The binder covers a mixed surface on its target, a putative zinc ribbon domain-containing protein. Methionines and phenylalanines on the target's helices form a nonpolar patch, with charged residues along one edge and loops bearing a tyrosine along another. The binder is a 72-residue minibinder that meets this surface with two helices.

Target sequence: MEKICQSCGMPMHTTDLMGIDANGYKNEDYCIYCYEEGEFIQDCTMEEMIEHCADFVDEFNKEKTEPITRDQAIALMEAQFPTLKRWR

Starting binder: SELFERALRKMKRRVLEEELRKARERLEAEGASSGEAIAAALRQVRKRVKLFEGQSRFLYEAFGKKEDEARQ

All structures and binding outcomes described here come from computation, and none has been measured. Each mutant is made from the template, the best design so far, and compared with it. Swaps are always in the binder, and they carry forward only when predicted affinity increases.

The first mutant is R14K/A62E. On helix 1, R14 forms salt bridges with target E59 and E63, while A62 on helix 2 grazes target L76. Predicted affinity decreases sharply, and no reliable pose emerges. Lysine may bridge the acids less well, or glutamate may be unwelcome beside a leucine, but the effects cannot be separated.

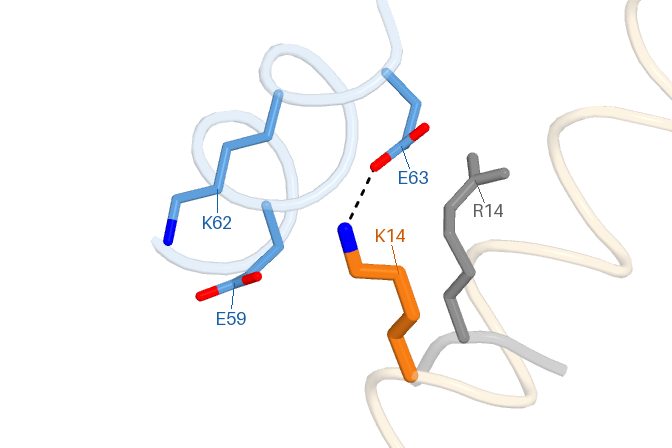
R14K near target E59, K62 and E63, with the old side chain in gray, the new one in orange and target residues in blue. Here and below, any dashes link polar atoms that lie close in one sampled model; the text goes by what most predictions agree on, which may be fewer bonds.

L59I alters a helix 2 leucine that rests against target C53 and F60. Predicted affinity decreases. Isoleucine touches target V57, F60 and I68, while binder F63 and E67 lose polar links to target K64. Branching close to the backbone may shift how the helix sits.

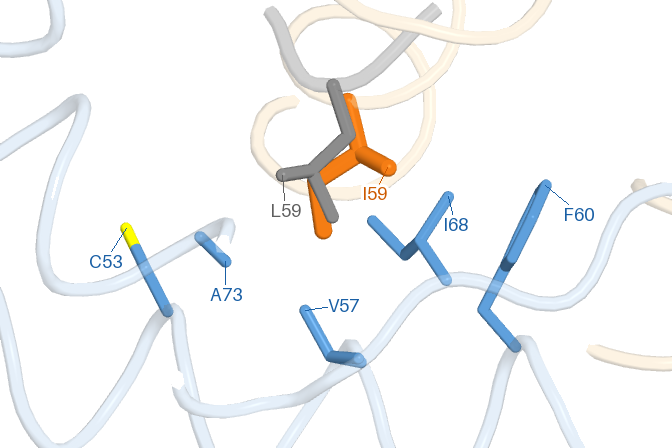
L59I among target C53, V57, F60 and I68.

Next door, Y60L replaces a tyrosine that only brushes target F60. The result is a decrease in predicted affinity. Leucine skims target F60 and K64, and binder Q55 and L59 lose contacts, so the ring may help position its neighbors.

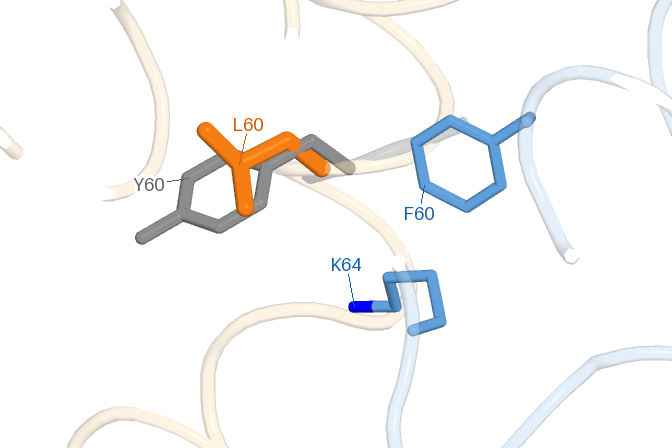
Y60L with target F60 and K64.

L59V puts a smaller residue in place of the leucine lying on target C53 and F60. Predicted affinity decreases here too. Valine meets target C53, F56 and V57 but leaves F60, and helix 1 contacts rearrange. Like isoleucine, valine branches at its beta carbon, which probably suits this helical site less well than leucine's shape.

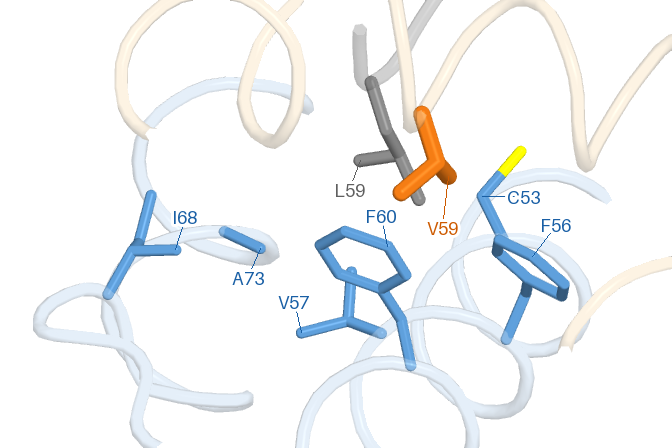
L59V among target C53, F56, V57 and F60.

G54F adds a ring on helix 2 where glycine lies at the edge of contact with target M10 and Y33. Predicted affinity decreases, and the binder cannot be placed with confidence. There may simply be too little room for the ring.

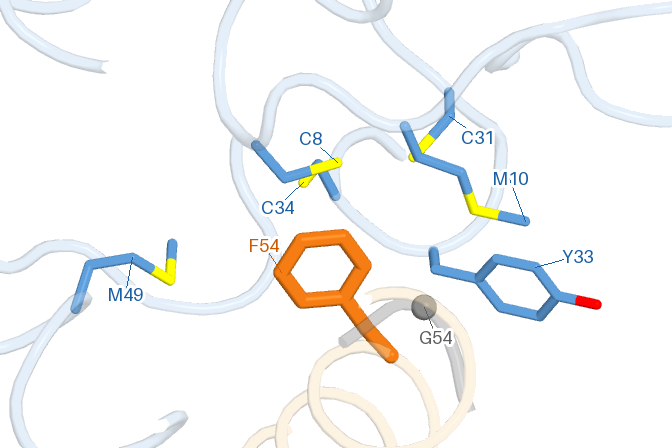
G54F with target C8, M10, Y33 and M49.

R57Q changes a helix 2 arginine that leans on target M10 and Y33 and hydrogen bonds to the latter. This swap decreases predicted affinity. Glutamine retains only the M10 contact, binder E53 loses its hydrogen bond to target Y33, and binder L59 parts from target C53. These indirect losses may contribute.

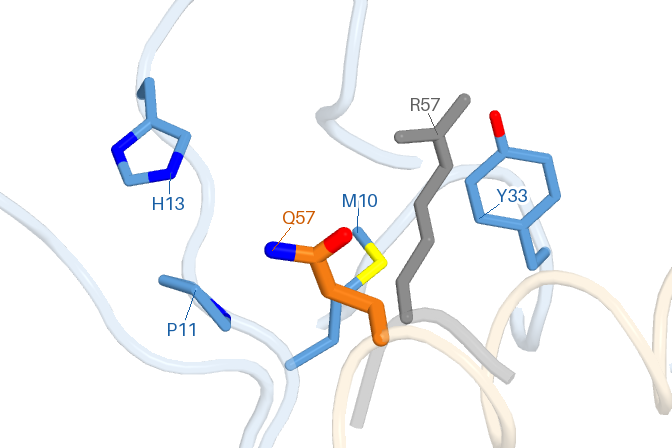
R57Q with target M10, P11, H13 and Y33.

L51E introduces a charge on helix 2 where leucine touches target Q42 and M49. Predicted affinity is essentially unchanged. Glutamate gives up target M49 but hydrogen bonds to target H52, plausibly an even trade.

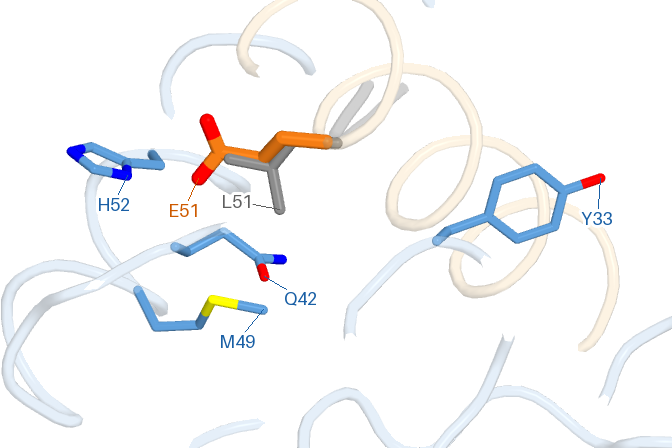
L51E with target Q42, M49 and H52.

A7R lengthens a helix 1 alanine that sits against target E63. Predicted affinity holds steady. Arginine keeps that contact and adds a hydrogen bond to the same residue's backbone, showing that an extra modelled bond need not bring a gain.

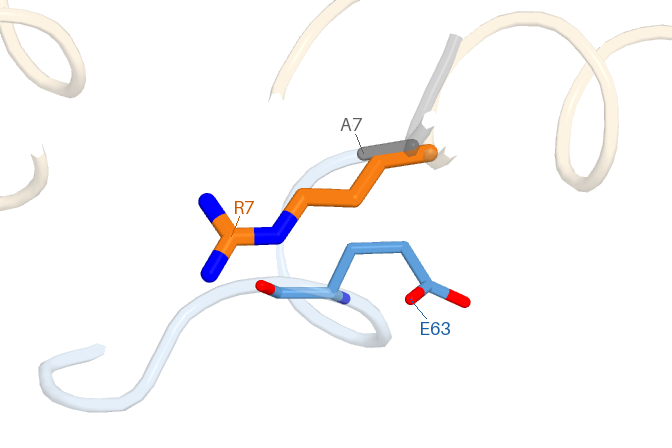
A7R beside target E63.

K47I removes the charge from a helix 2 lysine lying against target I41. There is little change in predicted affinity. Isoleucine touches the same residue, suggesting that this contact depends on hydrocarbon more than on charge.

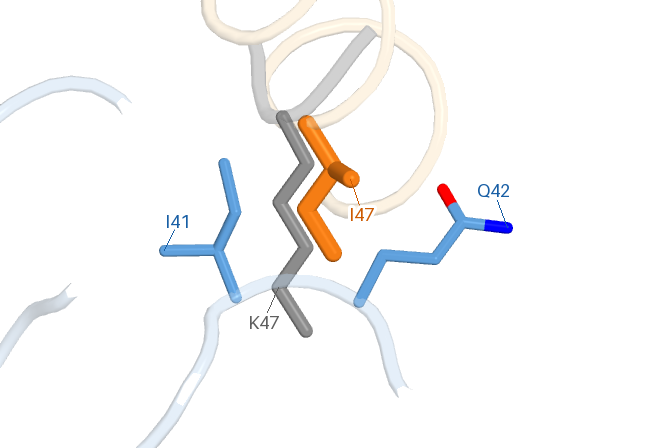
K47I with target I41 and Q42.

E18R reverses the charge at a helix 1 position with no lasting target contact. Predicted affinity stays level. Arginine forms a salt bridge with target E59 but also approaches the positive target K62, so attraction and repulsion may cancel.

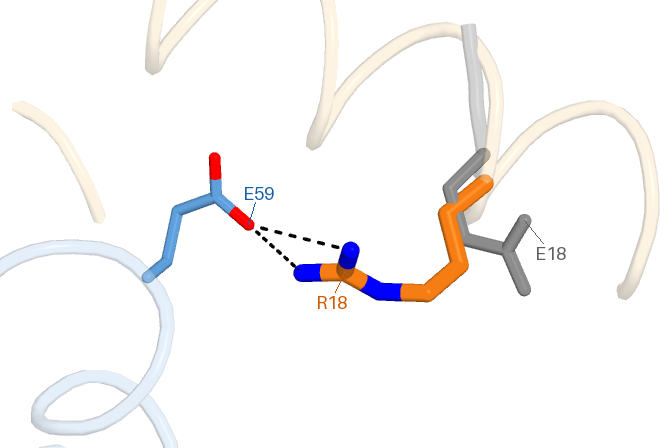
E18R beside target E59.

R57N shortens the arginine that contacts target M10 and Y33. Predicted affinity remains about the same. Asparagine, like glutamine, keeps only M10, so losing arginine's hold on the tyrosine cannot alone explain R57Q. Here binder E53 retains its hydrogen bond to target Y33, which may account for part of the difference.

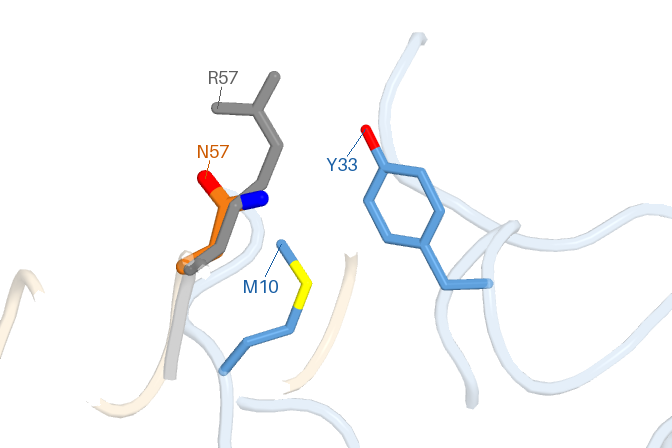
R57N with target M10 and Y33.

K50Y replaces a helix 2 lysine that touches target Y33 and I41, hydrogen bonds to the backbone of target I32 and forms a salt bridge with target E36. Predicted affinity increases, and this mutant becomes the template. Tyrosine drops the polar links but stays on target Y33 and I41, while binder L51 gains contact with target F56. A broad ring probably covers these loop residues better than a flexible chain, and exposed salt bridges are often worth little.

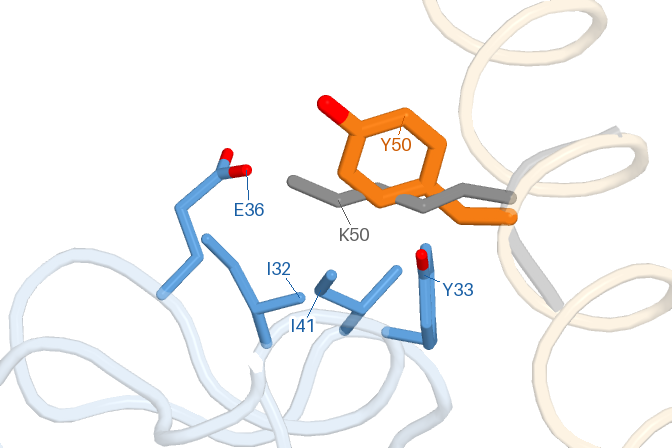
K50Y with target I32, Y33, E36 and I41.

R14K/K47M changes both the arginine paired with target E59 and E63 and the lysine on target I41. A large decrease in predicted affinity follows, with no dependable pose. Both mutants containing R14K fare badly, and position 47 has tolerated isoleucine, so suspicion falls on the loss of arginine's broad charged group. Still, R14K has not been tested alone.

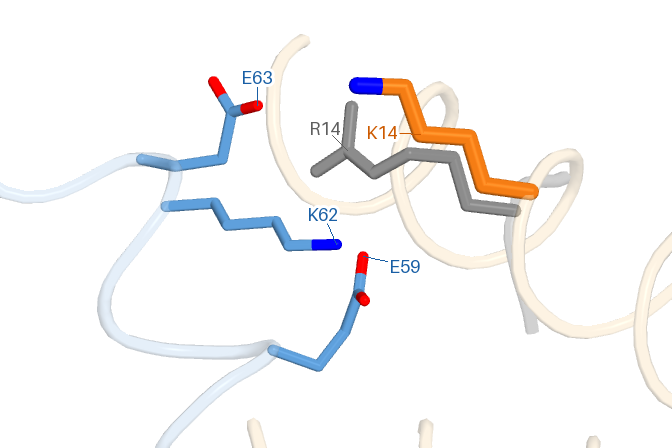
R14K, laid onto the earlier design's pose, with target E59, K62 and E63.

A7K places lysine where alanine meets target E63. Predicted affinity increases, so A7K joins K50Y in the template. Lysine lies against that glutamate and hydrogen bonds to its backbone. Positive charge plausibly suits this acidic edge, but arginine makes the same contacts on the earlier template without a gain, and the contacts do not explain the difference.

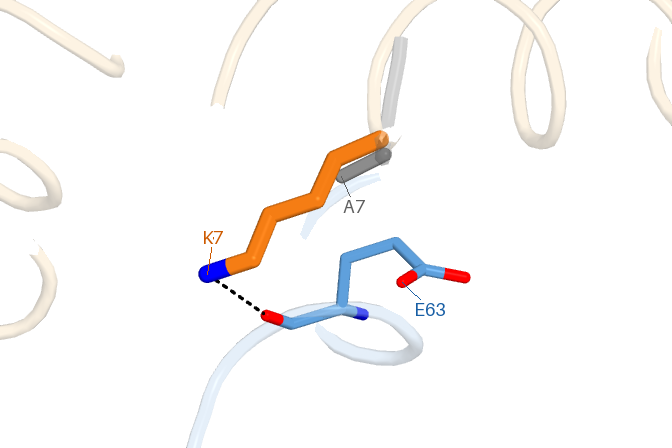
A7K beside target E63.

G54P swaps the glycine that lightly touches target C8, M10 and Y33. Predicted affinity decreases. Proline presses more closely on M10 and Y33, but binder R46 and K47 lose their links to the target loop carrying E36, I41 and Q42. As with phenylalanine, added bulk may be the problem, and proline can also distort a helix.

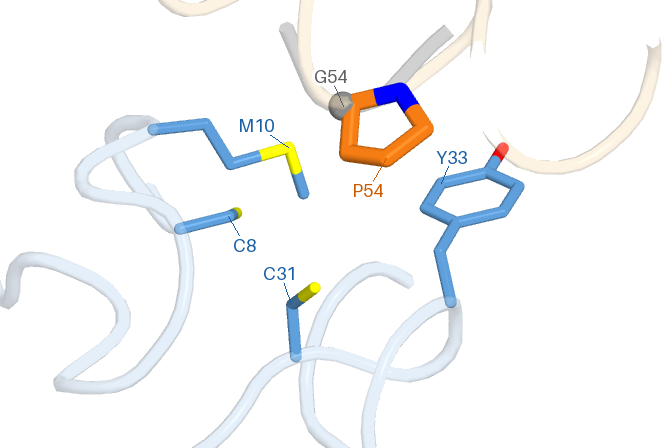
G54P with target C8, M10, C31 and Y33.

K10R/Q55F alters both helices: K10 forms a salt bridge with target E63, and Q55 touches target C53. Predicted affinity increases, and both swaps enter the template. Arginine preserves the salt bridge, while phenylalanine reaches target C53, F56, V57 and M77. Filling this nonpolar patch is a plausible reason for the gain, though neither swap is tested separately.

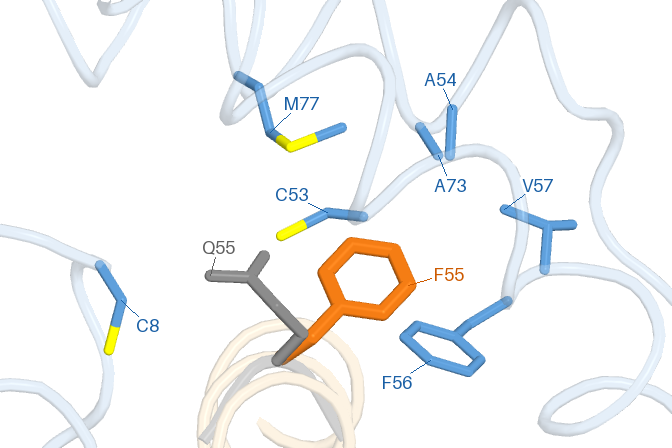
Q55F among target C53, F56, V57 and M77.

K7Y/S56M replaces the lysine bonded to the backbone of target E63 and a helix 2 serine resting on target F60. Predicted affinity decreases steeply, so the template stands. Tyrosine loses the hydrogen bond, and methionine spreads over target F56 and F60. Meanwhile binder M11 leaves target F60, and binder R14 no longer lies against target E59. The larger residues may displace helix 1, but either swap could be responsible.

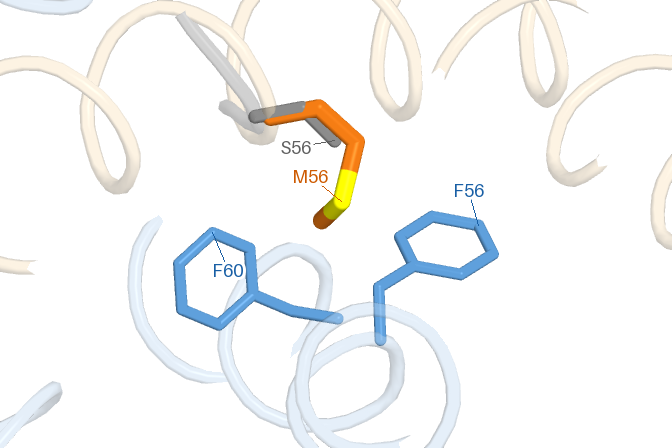
S56M with target F56 and F60.

The best design overall carries A7K/K10R/K50Y/Q55F. Its predicted affinity is greatly increased over the start, and its interface is modelled with confidence.

Final binder: SELFERKLRRMKRRVLEEELRKARERLEAEGASSGEAIAAALRQVRKRVYLFEGFSRFLYEAFGKKEDEARQ

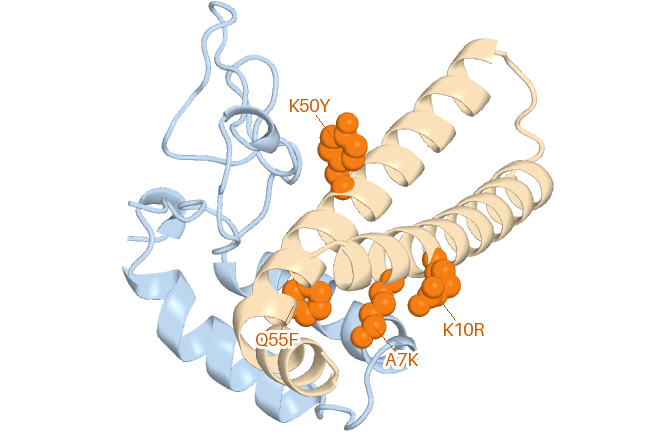
The whole final complex, with the target in pale blue, the binder in pale orange and side chains that differ from the start as orange spheres.

Against this target, the predictions favor a nonpolar face on binder helix 2. Binder L51, F55, F58, L59 and F63 together cover target M49, C53, F56, F60, I68, L76 and M77. They favor leucine over beta-branched residues at binder position 59, and tyrosine at 50 against target Y33 and I41, with binder E53 hydrogen bonding to that target tyrosine. Phenylalanine at 55 is supported in combination with K10R.

On helix 1, the predictions favor positive side chains facing target E59 and E63: lysine at 7, arginine or lysine at 10 and, probably, arginine specifically at 14. Binder positions 18, 47 and 51 each tolerate a change of charge without benefit, while 57 accepts asparagine but not glutamine. The changes to avoid, by these predictions, are added bulk at binder G54, leucine in place of binder Y60, the combinations containing R14K, and the pair K7Y/S56M.